# Reading a nanobody interface on a metallo-beta-lactamase domain protein

The target is a metallo-beta-lactamase domain-containing protein from Pseudomonadota: MNITHIRNATQIIHYAGKRFLIDPMLADKGAWPGFPGTARSELRNPLVELPFSRDKIVDVDAVIVTHTHDDHWDAAAIAAIPKTLPVFAQHEADAALLRSQGFQDLRLLSADSEFAGVRLQKTTSGQHGSDRTYAVPAMAERLGEACGVVFRHPQEKTLWLVGDTIWRDDIAADLLKLRPDVVVLNAGYAHVIGFGPIIMGKEDLLNVHFTLPEAKIMAIHLEAVNHCLVSREEMRQYALDNQIADVVSIPQDGETVVY

The starting binder is a 120-residue nanobody: QVQLVESGGGLVQAGGSLRLSCAASGSDISNIDLGWYRQAPGKQREVVATSILEDITSYADSVKGRFTISRDNDKNTVDLQMNNLKPEDTADYYCRAYEFTPGGGFKEYWGQGTQVTVSS

Structure prediction before any mutation:
């Protein structure tokens, strides 16, 4: 398999002869406002331009949308993605939203979902913030649920896209149960004012490595949206300082990593 | 379709006080994030104070301890009490609101602004 990193959580995954577009944020730099109630909300998103044309990016076999926040599913993606492409959603509410946006082939991620012989196993969707954050009903509604996806095929290494989450006991348990060969972490340390992080940060590279030492780690969701506080440089230095740089990849926008 | 109208700006002497008010219409502010921003001549627009839900507030370091953001849900307003004003507080002050949409999206709204001039 190979993974071409586009921007933020947006990736093109070549897996078992198929192309998957993940969490497309396809707007021009500065096209929409910073996330409300988050760190540096005066900055406009995306913070950086796309590395390729939209026409090239959307030339795929299927789309996977782990959740519908604007940094994972924006208006430019709705406009650019052909309405006839298969689109996988985490649950029925997201599928209904995508259907209302004109998408014609909506599929649900489940424990046994698949595409063209590739197994697409939904990991347990959960809150992608602390228990304290989700104890506030208005905040739980705003953040919603986010899921991860496990890719499996007999001719490929097992890939886990963890999705938007903080480090939690269920993530550690799932690492040991699933035993993925490659783990992709949304690790930009996105912050909500008054509540703290809603995704992983650099320290969670070590949490994953300690739990499953033989897994390769890719760190993404960096340097592309206002509320992500960790840079690629900080992430790289952390991996070096903790002697895990040999199992950690931190792709630049437009970079392809082969596994 | 949220509309925001600021009021309460004007000329004040250094050390004085002003109270800015932002009246919202077209939506109930109880579930909207609101903030005050300012833009001084020749500078970029900056955040002054934010109100996230009813009980979470944040302030720029330059105004902390002098400015207080507050809501009145019955009047559908968000206010900025500005005390011990300094000449560097001279700016156009803007109210900003975010309306959340299904699926975790949002829309941004701005008022037209109110001018504050602090003389020495």

The site consists mostly of target loops. It offers nonpolar surface at Pro33, Pro36, Ile193 and Phe195, and a positive charge at Arg44. A helical stretch of the target adds Ala138, Met139 and Arg142.

Residues are numbered sequentially along each chain, without an antibody scheme. Each design is compared with the template, meaning the best design so far. None of these binders has been made or assayed, so all structures and binding effects are predictions.

## CDR2 and CDR3 around the target's prolines

If Ile52Leu and Tyr98His were the only differences from the starting template, would binding remain the same?

No, it is predicted to decrease. In the template, binder Ile52 in CDR2 rests against target Gly37 and Ile193, while binder Tyr98 in CDR3 lies on target Pro36. The variant has no reliable pose, so its contacts cannot explain the decline, and neither mutation can be blamed alone. The template stays.

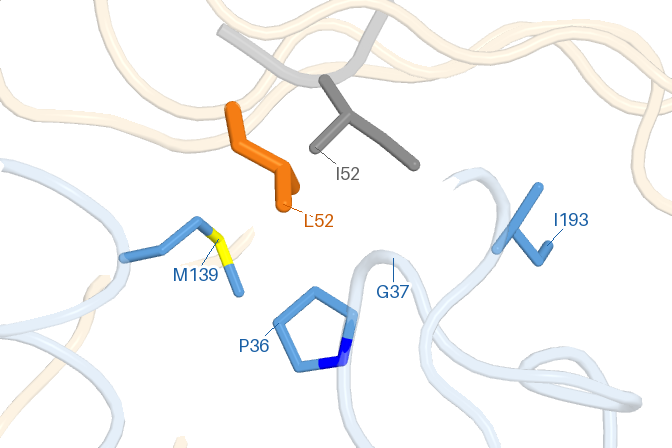
Ile52Leu near target Pro36, Gly37, Met139 and Ile193, with the old side chain gray, the new one orange and target residues blue. These views use one predicted model apiece and draw its polar contacts as dashes; a bond that most other predictions lack is treated as absent in the text.

If you tried Ile52Leu with Phe106Ala, what outcome would you anticipate?

An improvement is predicted, and this design becomes the template. Binder Phe106 in CDR3 spreads across target residues Trp32 through Pro36, whereas alanine meets only Pro33. Binder Leu52 keeps target Gly37 and trades Ile193 for Pro36 and Arg142.

The pose also shifts. Binder Asp33, Thr50 and Ile56 gain contacts with target Pro36, Gly37 and Ala138, respectively. Binder Phe100 leaves target Pro36 and Arg142, and binder Gly103 loses a backbone hydrogen bond to target Thr68. Removing the bulky ring may let the nanobody settle differently, but the credit belongs to the pair.

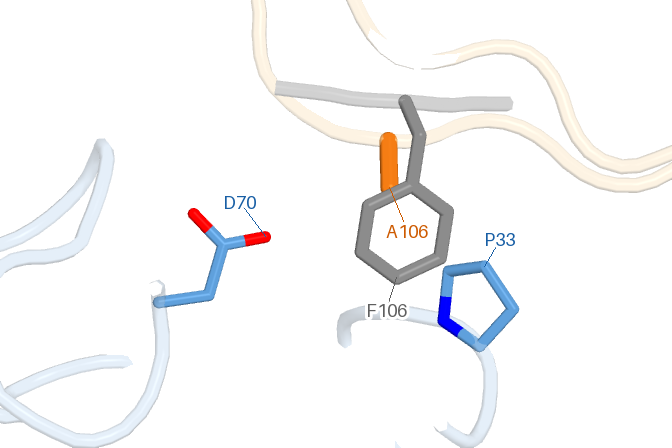
Phe106Ala near target Pro33 and Asp70, with the old binder overlaid on the new pose.

## Around the target's arginines

Hypothetically, would Glu108Tyr make this binder worse or better?

Far worse, by prediction. Binder Glu108 in CDR3 touches target Pro33 and forms a salt bridge with target Arg44. With tyrosine there, no dependable pose emerges. A large neutral ring cannot supply the negative charge, which probably accounts for the loss.

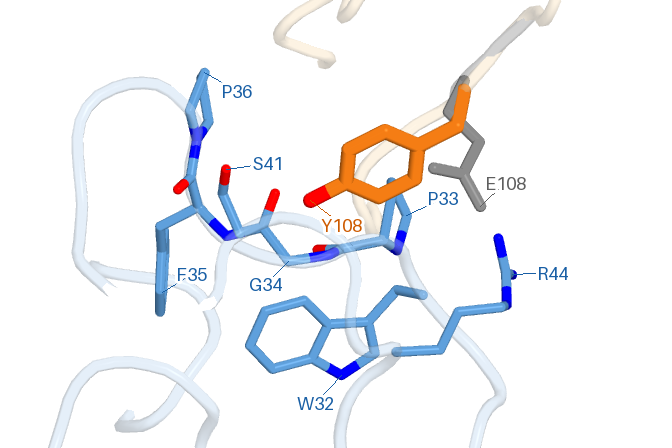
Glu108Tyr overlaid on the template's pose, near target Trp32 through Pro36, Ser41 and Arg44.

Does the Asp33Tyr variant bind more tightly or more loosely than the template?

Much more loosely, as modelled. Binder Asp33 in CDR1 sits against target Pro36 and pairs with the charge of target Arg142. The tyrosine variant cannot be placed with confidence. Losing this salt bridge is a likely cause, though added bulk could contribute.

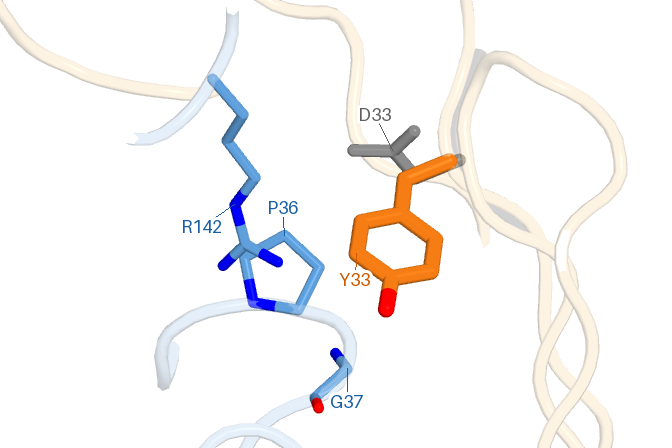
Asp33Tyr beside target Pro36, Gly37 and Arg142.

Would Tyr98Val with Glu108Ala be a gain or a loss for binding?

A large predicted loss. Binder Tyr98 covers target Pro33 and Pro36 in this template, and aromatic faces generally suit proline rings. Valine offers less surface, while alanine at binder position 108 cannot pair with target Arg44. The pose becomes uncertain, and the two effects cannot be separated.

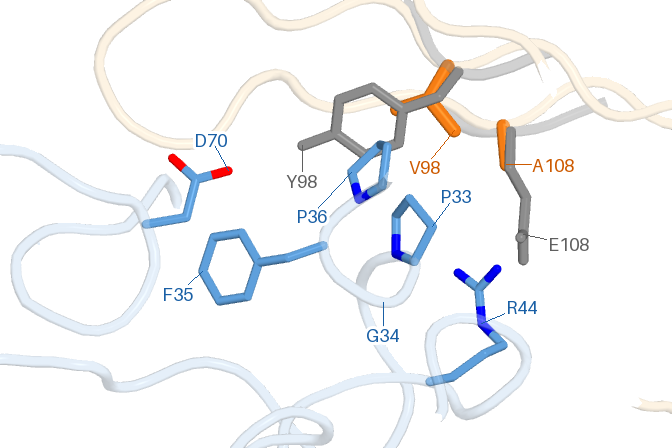
Tyr98Val and Glu108Ala near target Pro33, Pro36 and Arg44.

What impact does Glu108Ser have on binding strength?

Computed binding strength falls sharply, and no convincing pose remains. Serine is small and polar, but has no charge to offer target Arg44. Since both serine and tyrosine fare badly here, the missing carboxylate is a likelier explanation than crowding.

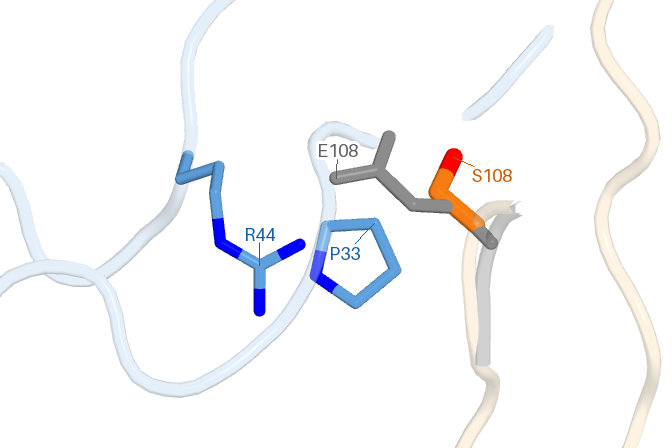
Glu108Ser overlaid on the template's pose, beside target Pro33 and Arg44.

If Asp33Asn, Tyr59Trp, Arg96Val and Glu108Ile were the only differences from the template, would binding remain the same?

No, it is expected to drop steeply. The mutations remove the acids that pair with target Arg142 and Arg44. They also remove binder Arg96 in CDR3, which hydrogen-bonds to the backbone of target Gly34 and Ser41. Binder Tyr59 in CDR2 only grazes target Ile193. No reliable pose is found; the lost polar contacts are plausible causes, but none is isolated.

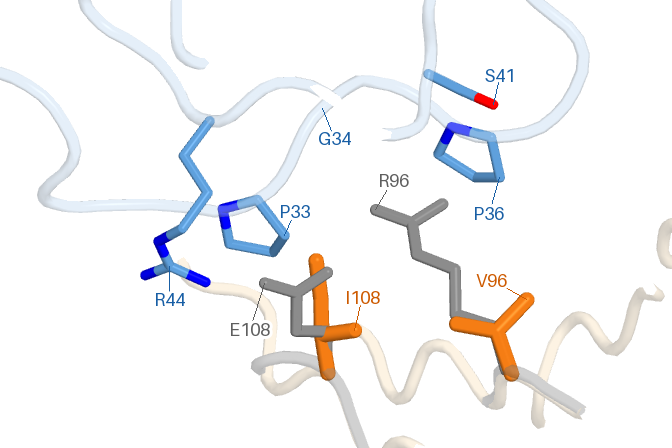
Glu108Ile and Arg96Val overlaid on the template's pose, near target Pro33, Gly34, Ser41 and Arg44.

If you tried Lys107Leu, what would you anticipate for binding?

Essentially no predicted change, so the template stays. Lysine and leucine at this CDR3 position both merely brush target Pro33, which may be why the charge matters little. Elsewhere, binder Val47 gains a backbone hydrogen bond to target Glu42 and binder Thr50 reaches target Pro36, while binder Arg96 loses its bond to target Ser41.

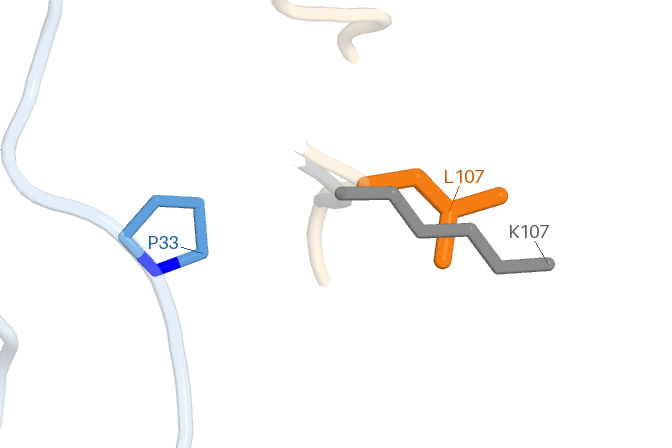
Lys107Leu beside target Pro33.

Would Glu108Asp make the binder worse or better?

Far better in the prediction, and this design becomes the template. Aspartate keeps both the contact with target Pro33 and the salt bridge to Arg44. Binder Val47 gains a backbone hydrogen bond to target Glu42, but that also appears with Lys107Leu without a net benefit, so the contacts do not fully explain the gain. Being one methylene shorter, aspartate may hold the charge pair with less flexibility or allow a closer fit.

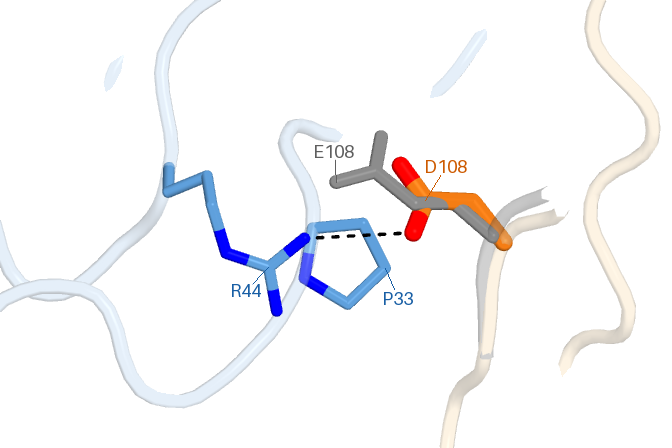
Glu108Asp beside target Pro33 and Arg44.

Does a variant with Leu52Gln, Tyr59Gln, Gly103Tyr and Asp108Asn bind more tightly or more loosely than the template?

It is predicted to bind far more loosely. Asparagine resembles aspartate in shape but lacks the charge for target Arg44. Glutamine puts a polar group where binder Leu52 meets target Pro36 and Arg142. Binder Tyr59 and Gly103 make only glancing contacts in the template. The variant has no trustworthy pose, which fits a need for an acid at 108 without isolating it.

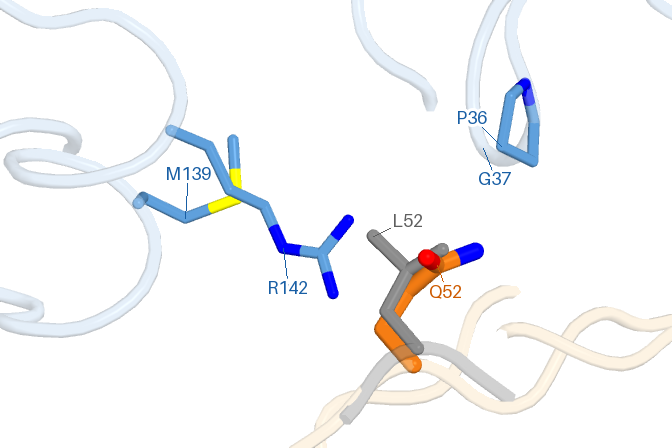
Leu52Gln overlaid on the template's pose, near target Pro36, Gly37, Met139 and Arg142.

Would Asp33Gly, Tyr98Lys, Gly104Ala and Asp108Ile together be a gain or a loss?

A large computed loss. Both salt-bridging acids disappear, and lysine replaces the ring lying on target Pro36, adding positive charge at a site that already carries arginines. Binder Gly104 in CDR3 only skims target Asp70, Asp74 and Ala75. The pose is unresolved, so charge mismatch remains an inference.

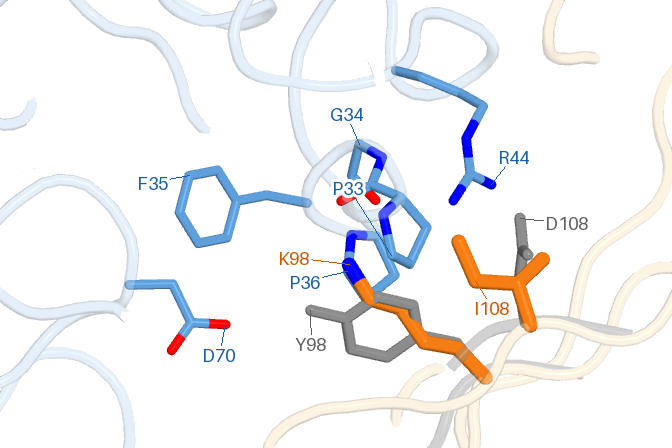
Tyr98Lys and Asp108Ile overlaid on the template's pose, near target Pro33, Pro36 and Arg44.

## CDR2 at the helix, and the CDR3 loop

What is the impact of Leu53Ile with Gly103Asp?

Predicted binding strength is about the same, and neither mutation is kept. At binder position 53 in CDR2, both side chains just brush target Arg142. Binder Asp103 makes only faint contact with target Ala75, Ile78 and Gln101, which glycine also skims. Both positions seem too peripheral for these swaps to matter.

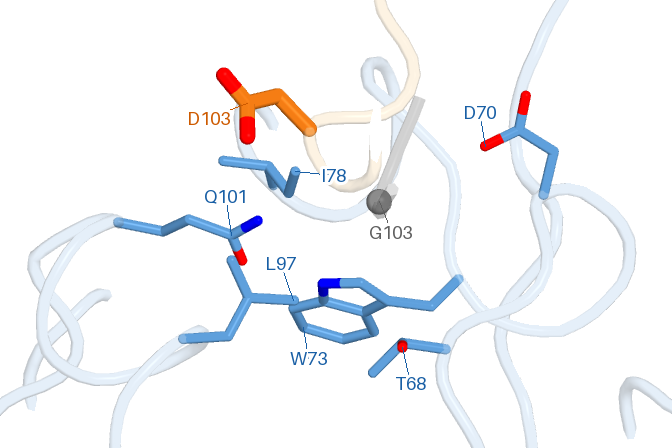
Gly103Asp near target Asp70, Trp73, Ile78 and Gln101.

If Ile56Phe were the only difference from the template, would binding remain the same?

No, modelled binding decreases. Binder Ile56 in CDR2 nestles among target Ala138, Met139 and Phe195. Phenylalanine keeps Phe195 and reaches target Val136, but loses both helix residues. The compact, branched side chain appears to fit this patch better than a flat ring, and isoleucine stays.

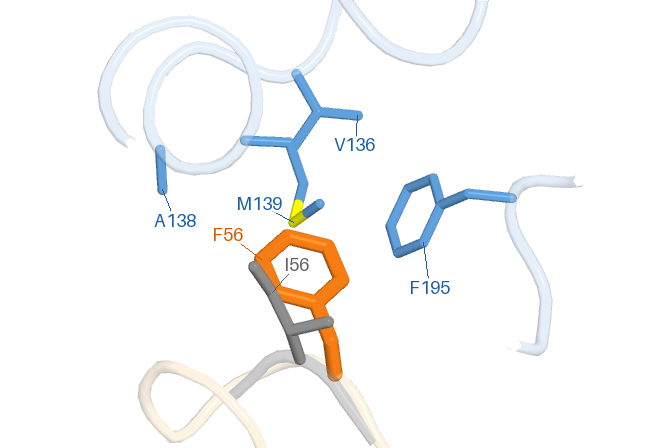
Ile56Phe among target Val136, Ala138, Met139 and Phe195.

If you tried Glu54Gly, Ser58Gly, Gly104Lys and Lys107Val together, what would you anticipate?

A predicted improvement, and all four enter the template. Binder Glu54 in CDR2 touches target Ala138 but lies close to the like charge of target Glu141. Glycine gives up most of that contact and may relieve the repulsion. Binder position 58, also in CDR2, loosens its contact with target Ile193, while binder Val47 in the framework gains one. In CDR3, Lys104 finds no steady partner and Val107 only grazes target Pro33. No single mutation can take the credit.

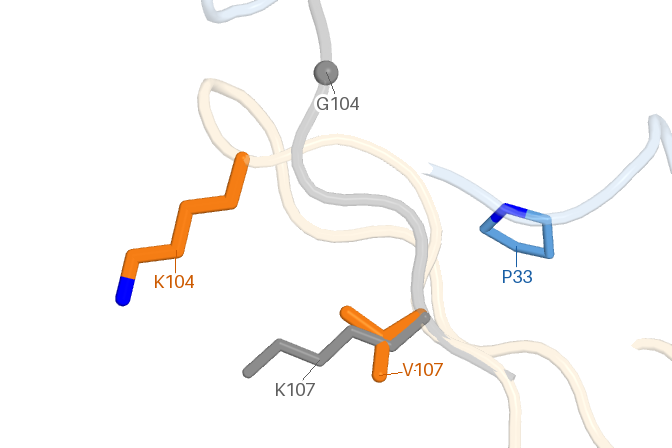
Gly104Lys and Lys107Val with target Pro33, the old binder overlaid on the new pose.

Hypothetically, would Tyr98His with Pro102Glu make the binder worse or better?

Neither, according to the prediction, so the template stays. Like tyrosine, binder His98 lies against target Pro33 and Pro36, suggesting that a smaller ring can serve. Binder position 102 in CDR3 has no steady contact either way, and binder Arg96 gains a hydrogen bond to the backbone of target Gly34. Leu52 and His98 fare worse together in the starting binder, so their effect seems to depend on the surrounding sequence.

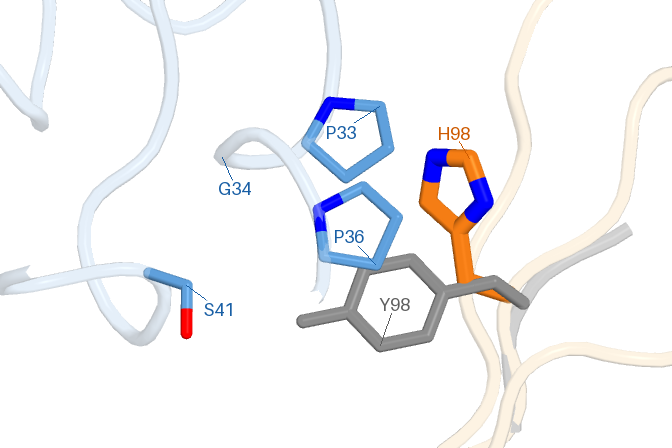
Tyr98His near target Pro33, Gly34, Pro36 and Ser41.

## The whole interface

The best design overall is: QVQLVESGGGLVQAGGSLRLSCAASGSDISNIDLGWYRQAPGKQREVVATSLLGDITGYADSVKGRFTISRDNDKNTVDLQMNNLKPEDTADYYCRAYEFTPGKGAVDYWGQGTQVTVSS

It carries Ile52Leu, Glu54Gly, Ser58Gly, Gly104Lys, Phe106Ala, Lys107Val and Glu108Asp. Its interface is modelled with confidence, and it is predicted to bind far better than the starting nanobody.

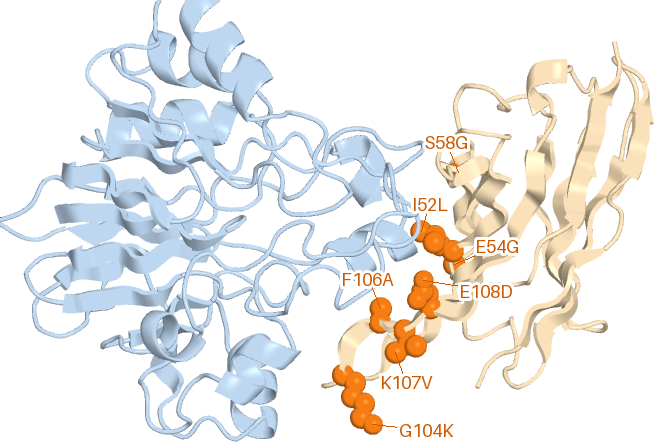
The final complex, with the target pale blue, the binder pale orange and side chains that differ from the start as orange spheres.

The predictions favor two acidic anchors on the binder: Asp33 for target Arg142, and an acid at 108 for target Arg44, with aspartate well ahead of glutamate. Every design lacking either acid fares far worse.

Around the target's prolines, they favor a ring at binder position 98 and the pairing of Leu52 with a small Ala106. Binder Ile56 suits the nonpolar patch of target Ala138, Met139 and Phe195. Hydrogen bonds complete the modelled interface, from binder Tyr37 and Arg96 to target Ser41, and from binder Val47 to target Glu42.

Binder positions 53, 102, 103, 104 and 107 each tolerate some change. The predictions argue against neutralizing either anchor, against phenylalanine at 56 and, more tentatively, against an acid at 54 beside target Glu141.